# Exploring nanobody substitutions against a SnoaL-like domain-containing protein

The target is a SnoaL-like domain-containing protein.

Target sequence: MTPTEIVTALWDRMQARDWAGVEALLAEDVVVEWPVSAERIVGRDNYLRVNAEYPEGWSIRLLRTVAAGDTVVSEVEVPHETMGIHRVASFWTVWDGRIVAGREYWSELGSDPSPSWRADFVQPM

Starting nanobody, numbered sequentially along its chain: EVQLVESGGGLVQPGGSLRLSCAASGFSIENSYISWVRQAPGKGLEWIGRIDQEGNTKYNPSLKSLVTISRDNSKNTLYLQMNSLRAEDTATYYCARVDFPEKPSIFGAKIYWGQGTTVTVSS

Folding the sequences together gives this model.
Amino acid sequence: MTPTEIVTALWDRMQARDWAGVEALLAEDVVVEWPVSAERIVGRDNYLRVNAEYPEGWSIRLLRTVAAGDTVVSEVEVPHETMGIHRVASFWTVWDGRIVAGREYWSELGSDPSPSWRADFVQPM
Amino acid sequence: EVQLVESGGGLVQPGGSLRLSCAASGFSIENSYISWVRQAPGKGLEWIGRIDQEGNTKYNPSLKSLVTISRDNSKNTLYLQMNSLRAEDTATYYCARVDFPEKPSIFGAKIYWGQGTTVTVSS
């Protein structure tokens, strides 16, 4: 599998709740960083558990991927039926057919009103 | 016992407005994360918006400017104001309390649902 195919499979298997299939894509000692909350997840088992125990109601929509060698960046939207809509930009390092590192920037959608200093220059997406 | 009871649904004409209520008992809404969620006939659940423990609101971008969430802590009641209603806004509307476990993780978050109130937008 190419690095892009591995990252695409990661998100597809998460959407399917195929945790055994997700496990197969990850190095045992993978580290995933979450800079926005200043947290890191050390190890494949911890990463699987964090995602598998997130309260149900979420879904995955892969918006795009960009690859450069062993680095793949994915942009994903994660609607949750009760916990809001998030987007995540994830930087993945792939080595020897497995994800060995990740850095994910999670953001909650739903902006506050624009402050007055820029209100004349922006519009809703 | 934690309970959420929605009310204020009914028949409304297109272009009209409606305010739904979510009366809470067994907990204080002041320090709670509560979402409004709807389900159109034959469709899945759609997140409308939420108020968090600090009182900050966020809305589904597809519904922003059409809805407003507010609360009255003295009545322990959350509100959903809906304006410029369309036929596609016909749905059952739920409020849902999300209980997050203590820091640092969201592991084991629990969701308490109301029974729902039905809004029909029709001429």

Every structure and binding outcome here is a computed prediction, not a measurement.

## Trial 1: S35K, R50W and F107H

Is combining S35K, R50W and F107H in the binder harmful or helpful?

Prediction: Very harmful, apparently. Originally, binder S35 in CDR1 hydrogen-bonds to the backbone of target T82, R50 in CDR2 forms a salt bridge with target E108, and F107 in CDR3 rests against target E53. The variant cannot be placed reliably on the target, and no single substitution can be blamed.

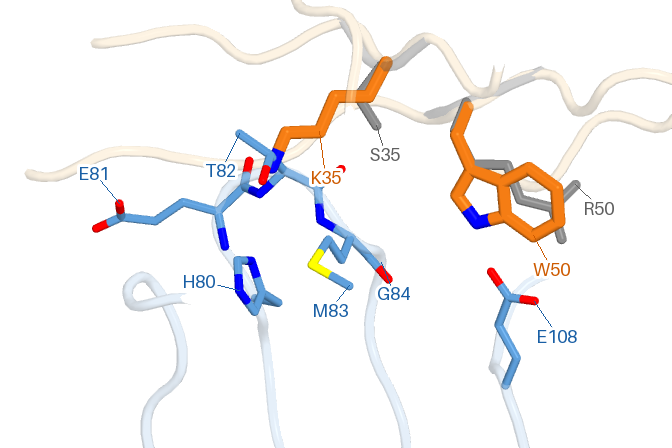
S35K and R50W overlaid on the earlier pose near target H80 to G84 and E108, with old side chains gray, new ones orange and target residues blue. Only one of the repeated predictions is pictured each time, with dashes for its possible hydrogen bonds; some don't hold up in repeat predictions, and the text doesn't count them.

## Trial 2: S35N, V98P and F100E

Would you expect S35N, V98P and F100E to loosen this binder's hold?

Prediction: Yes, it loosens greatly. Binder S35 and V98 originally touch target T82, while V98 and F100, both in CDR3, lie against target M83. No dependable bound structure emerges. Placing a charge beside methionine or a proline in the backbone could be costly, but their effects are not separated.

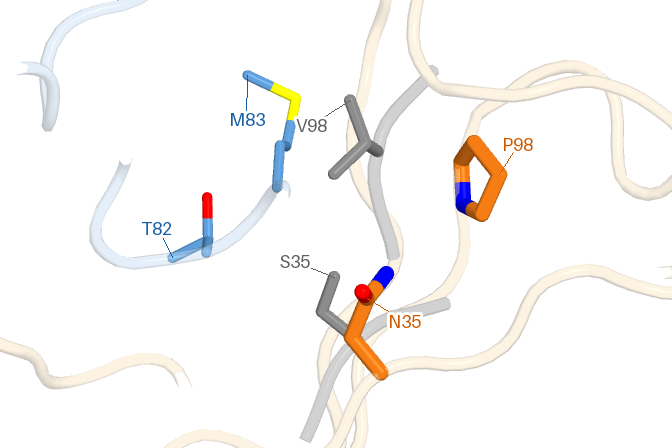
S35N and V98P, shown with target T82 and M83.

## Trial 3: E30R, E54D and K58N

If you tried E30R, E54D and K58N in the binder, what would you anticipate?

Prediction: An improvement in binding. In CDR2, binder K58 only leans on target G110. N58 keeps that contact and adds hydrogen bonds to target E108 and the backbone of target L109. Binder positions 30 and 54 make no lasting contact before or after, so K58N is the likeliest contributor, though it is not tested alone. All three substitutions carry forward into the best design so far.

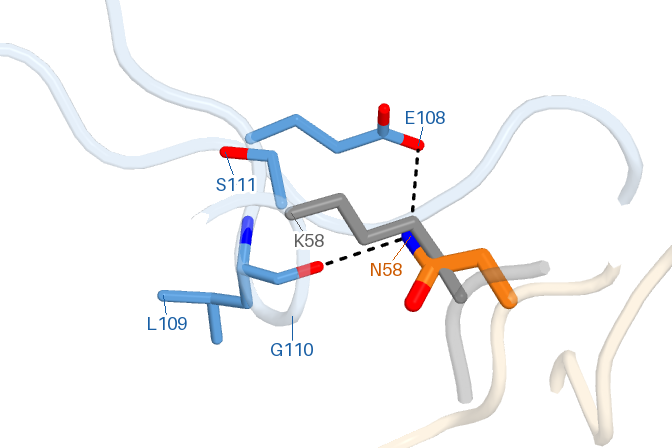
K58N, shown with target E108, L109, G110 and S111.

## Trial 4: R50W, N58L and F100I

Are R50W, N58L and F100I together harmful or helpful?

Prediction: Apparently very harmful, compared with the best design so far. Tryptophan cannot reproduce binder R50's salt bridge to target E108, leucine lacks N58's hydrogen-bonding amide, and isoleucine replaces the ring against target M83. Any of these could matter, since the variant's placement is too uncertain to reveal new contacts.

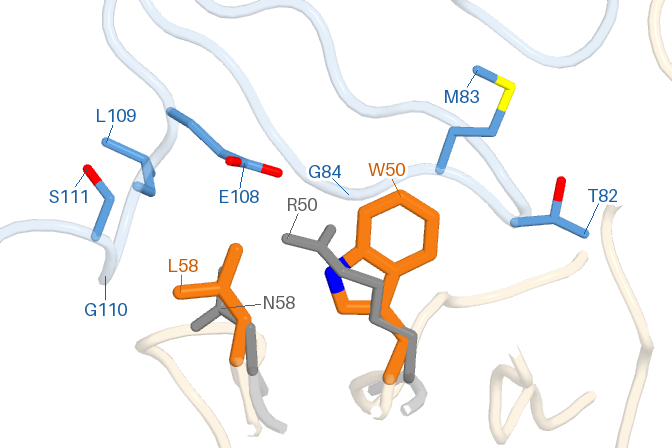
N58L and R50W, shown with target T82 to G84 and E108 to S111.

## Trial 5: F107S

Would you expect F107S to loosen the binder's hold?

Prediction: No, the hold is about the same. Binder F107 lies against target E53, which the smaller serine only grazes. That contact seems to contribute little, perhaps because a hydrophobic ring gains little from a charged glutamate. The best design so far keeps F107.

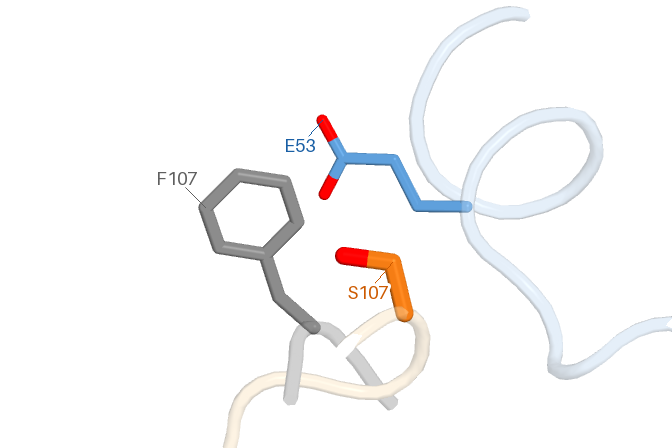
F107S, shown with target E53.

## Trial 6: N58D

What outcome for binding would you anticipate from N58D?

Prediction: A decline. Binder N58's hydrogen bonds to target E108 and L109 disappear, and D58 merely brushes target G110 and S111. Aspartate is similar in size, but its charged side chain cannot donate hydrogen bonds and probably repels target E108.

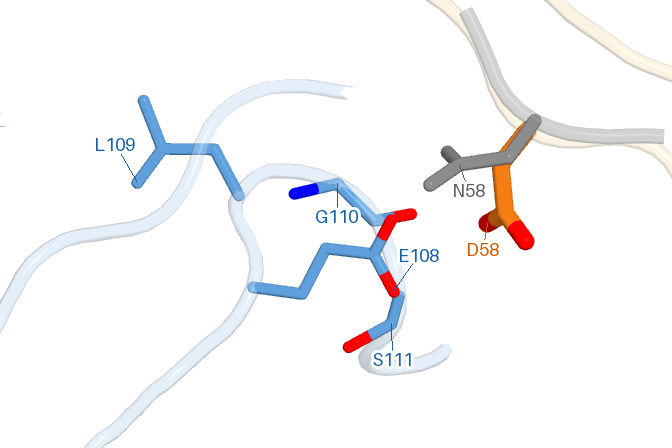
N58D, shown with target E108 to S111.

## Trial 7: R50K

Is R50K harmful or helpful to binding?

Prediction: Harmful, apparently. Binder K50 forms a salt bridge with target E108 just as R50 does, so the contacts do not explain the decline. Arginine's longer reach and broad, flat charged group may suit this site better.

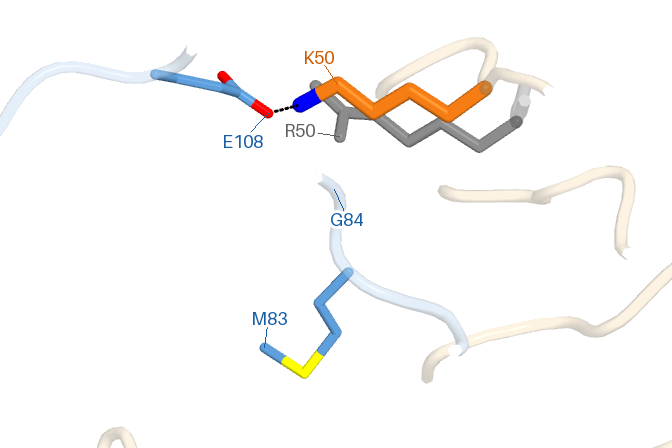
R50K, shown with target M83, G84 and E108.

## Trial 8: Y33R

Would you expect Y33R to weaken the binder's grip?

Prediction: Yes, severely. Binder Y33 in CDR1 sits against target M83, and with arginine there the binder finds no convincing position. The likely cost is exchanging an aromatic face, a good partner for methionine, for a flexible, charged side chain.

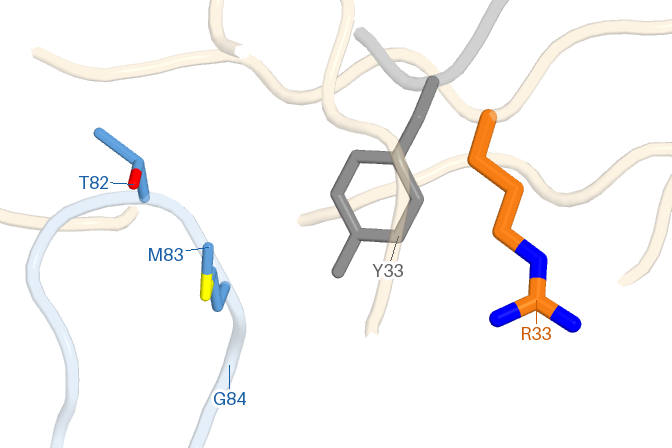
Y33R, shown with target T82, M83 and G84.

## Trial 9: N58F

If you tried N58F, how would you expect binding to respond?

Prediction: It declines. Binder F58 settles against target S111 but gives up asparagine's hydrogen bonds to target E108 and L109 and its contact with G110. A bulky nonpolar ring seems a poor trade where the target offers polar partners.

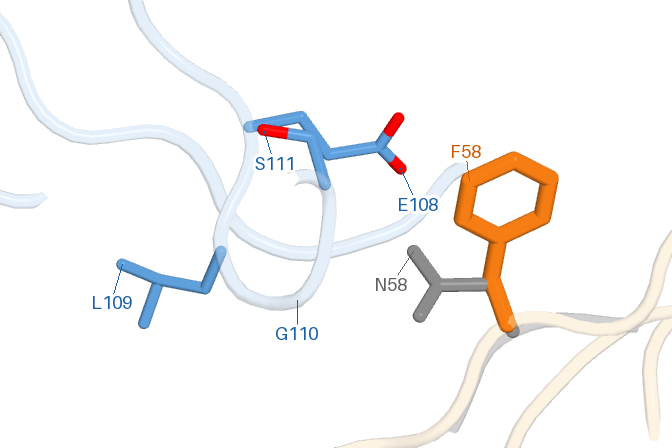
N58F, shown with target E108 to S111.

## Trial 10: S35G

Does S35G harm or help binding?

Prediction: It appears to harm it. Binder S35 fits against target T82 and hydrogen-bonds to its backbone, whereas glycine makes no consistent contact. Losing the small hydroxyl-bearing side chain plausibly explains the result, and added backbone flexibility may contribute.

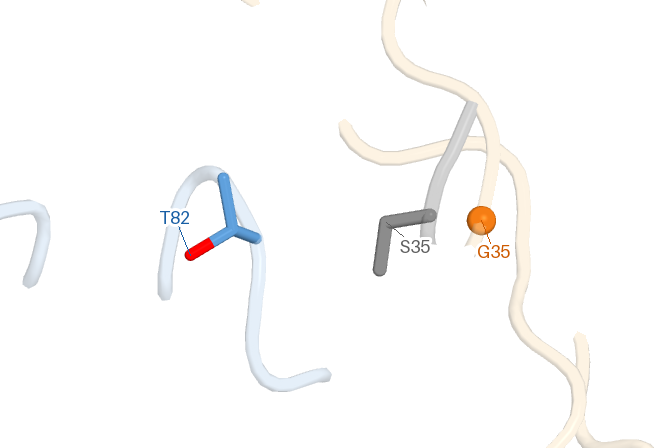
S35G, shown with target T82.

## Trial 11: Y33I, F100Y and F107Y

Would you expect Y33I, F100Y and F107Y to loosen the hold?

Prediction: Yes, it loosens. Binder I33 loses tyrosine's contact with target M83, while Y100 preserves phenylalanine's. Binder Y107 only skims target E53, and the unchanged S35 no longer fits closely against target T82. Y33I is a reasonable suspect given Y33R, but this trial does not isolate it.

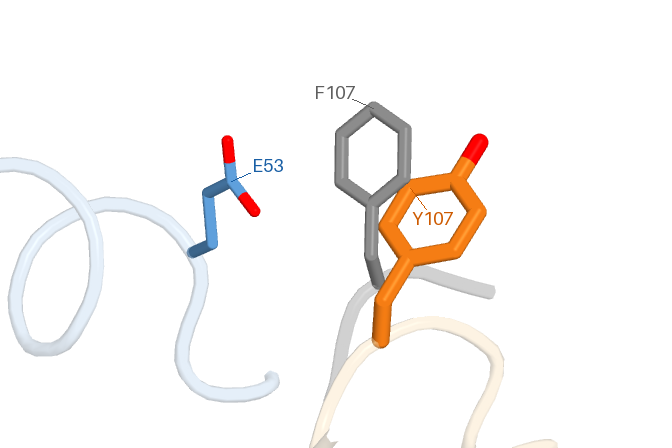
F107Y, shown with target E53.

## Trial 12: N58R

If you tried N58R in the binder, what outcome would you anticipate?

Prediction: A decline in binding. Binder R58 forms a salt bridge with target E108, hydrogen-bonds to its backbone and still touches target G110, but loses asparagine's bond to the backbone of target L109. These contacts do not readily explain the decline. The lost bond, or the cost of immobilizing a long side chain, may outweigh the gains.

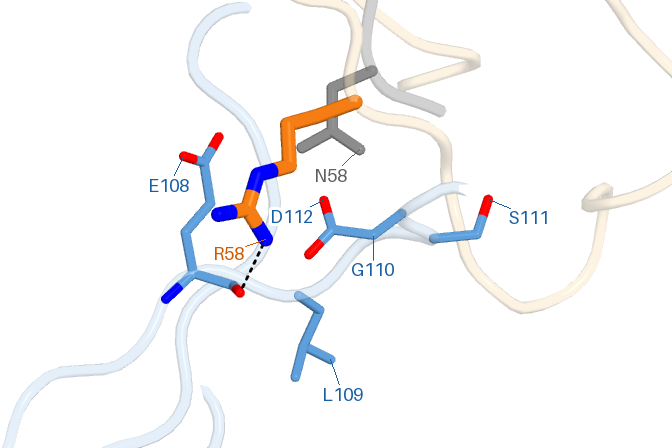
N58R, shown with target E108 to D112.

## Trial 13: I106P

Is I106P harmful or helpful?

Prediction: Helpful, apparently. In CDR3, binder I106 touches target E53, Y54 and P55. Proline keeps the contacts with Y54 and P55, and neighboring binder F107 now reaches target Y54 too. Proline's ring often sits well against aromatic residues, and its restricted backbone may steady the loop in a useful shape. I106P joins the best design so far.

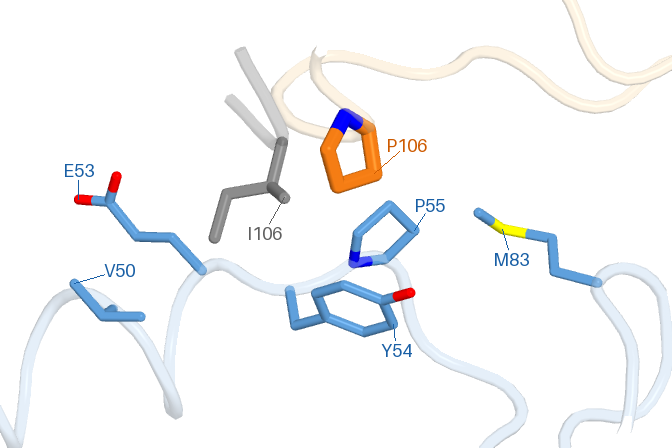
I106P, shown with target V50, E53, Y54, P55 and M83.

## Trial 14: R50H, V98Y and P106F

Would you expect R50H, V98Y and P106F to loosen the binder's hold?

Prediction: Yes, drastically. Beforehand, binder R50 pairs with target E108, V98 touches target M83, and P106 meets target Y54 and P55. The variant yields no trustworthy arrangement. Shorter, mostly neutral histidine may forfeit the salt bridge, and the larger rings may crowd the interface, but the cause is unresolved.

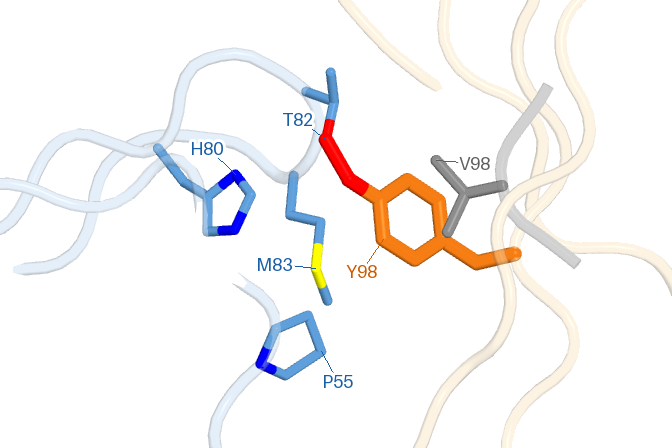
V98Y, shown with target P55, H80, T82 and M83.

## Trial 15: I29V

What would you anticipate for binding if you tried I29V?

Prediction: Essentially no change. Binder position 29 in CDR1 has no persistent target contact with either side chain, and trimming a methyl group probably disturbs little. The best design so far keeps I29.

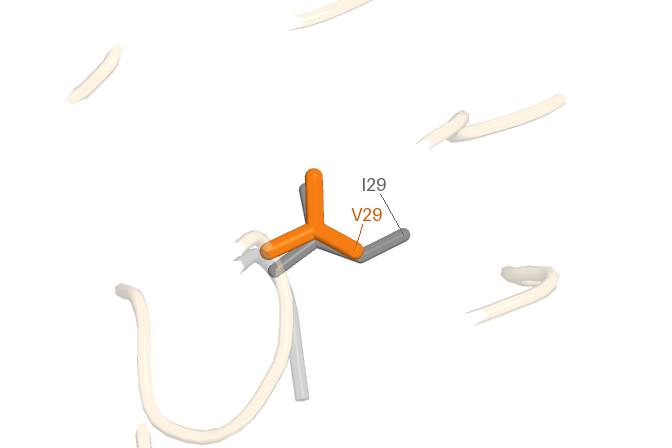
I29V, with no target residue close enough to be drawn.

## The resulting design

The best design overall comes from trial 13 and carries E30R, E54D, K58N and I106P. It is predicted to bind far better than the starting nanobody, with a confidently modeled interface.

Final sequence: EVQLVESGGGLVQPGGSLRLSCAASGFSIRNSYISWVRQAPGKGLEWIGRIDQDGNTNYNPSLKSLVTISRDNSKNTLYLQMNSLRAEDTATYYCARVDFPEKPSPFGAKIYWGQGTTVTVSS

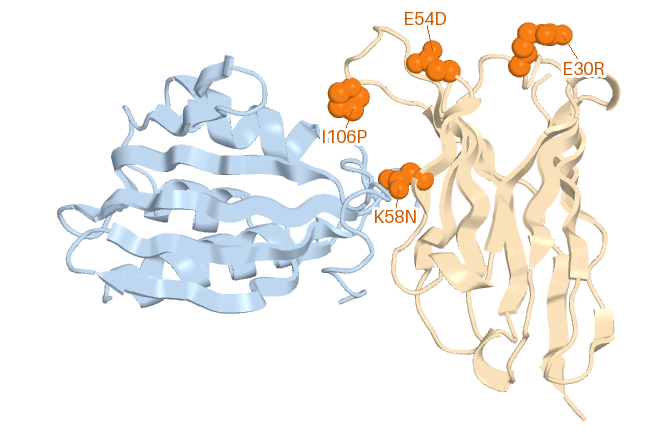
The whole final complex, with the target pale blue, the binder pale orange and side chains that differ from the start as orange spheres.

## What this target wants from a binder

The predictions favor a largely hydrophobic surface around target E81 to I85. Binder Y33, V98 and F100 meet target M83, while binder V37, L45, W47, I111 and W113, all left unvaried, cover neighboring residues. Single substitutions support an aromatic residue at binder position 33 and a small hydrogen-bonding serine at 35. Positions 98 and 100 change only in combinations, so their needs are less certain.

Around target E108 to G110, the predictions favor specific polar groups: arginine at binder position 50 and asparagine at 58. In the final model, N58 retains its hydrogen bond to the backbone of target L109, though not the one to E108. Beside target Y54 and P55, proline is favored at binder position 106. Position 107 tolerates serine, at least before that proline arrives.

The substitutions to avoid, by these predictions, are arginine at binder position 33, glycine at 35, lysine at 50, and aspartate, phenylalanine or arginine at 58. Near target E108, side-chain shape and hydrogen-bond placement appear to matter beyond simply supplying a positive charge.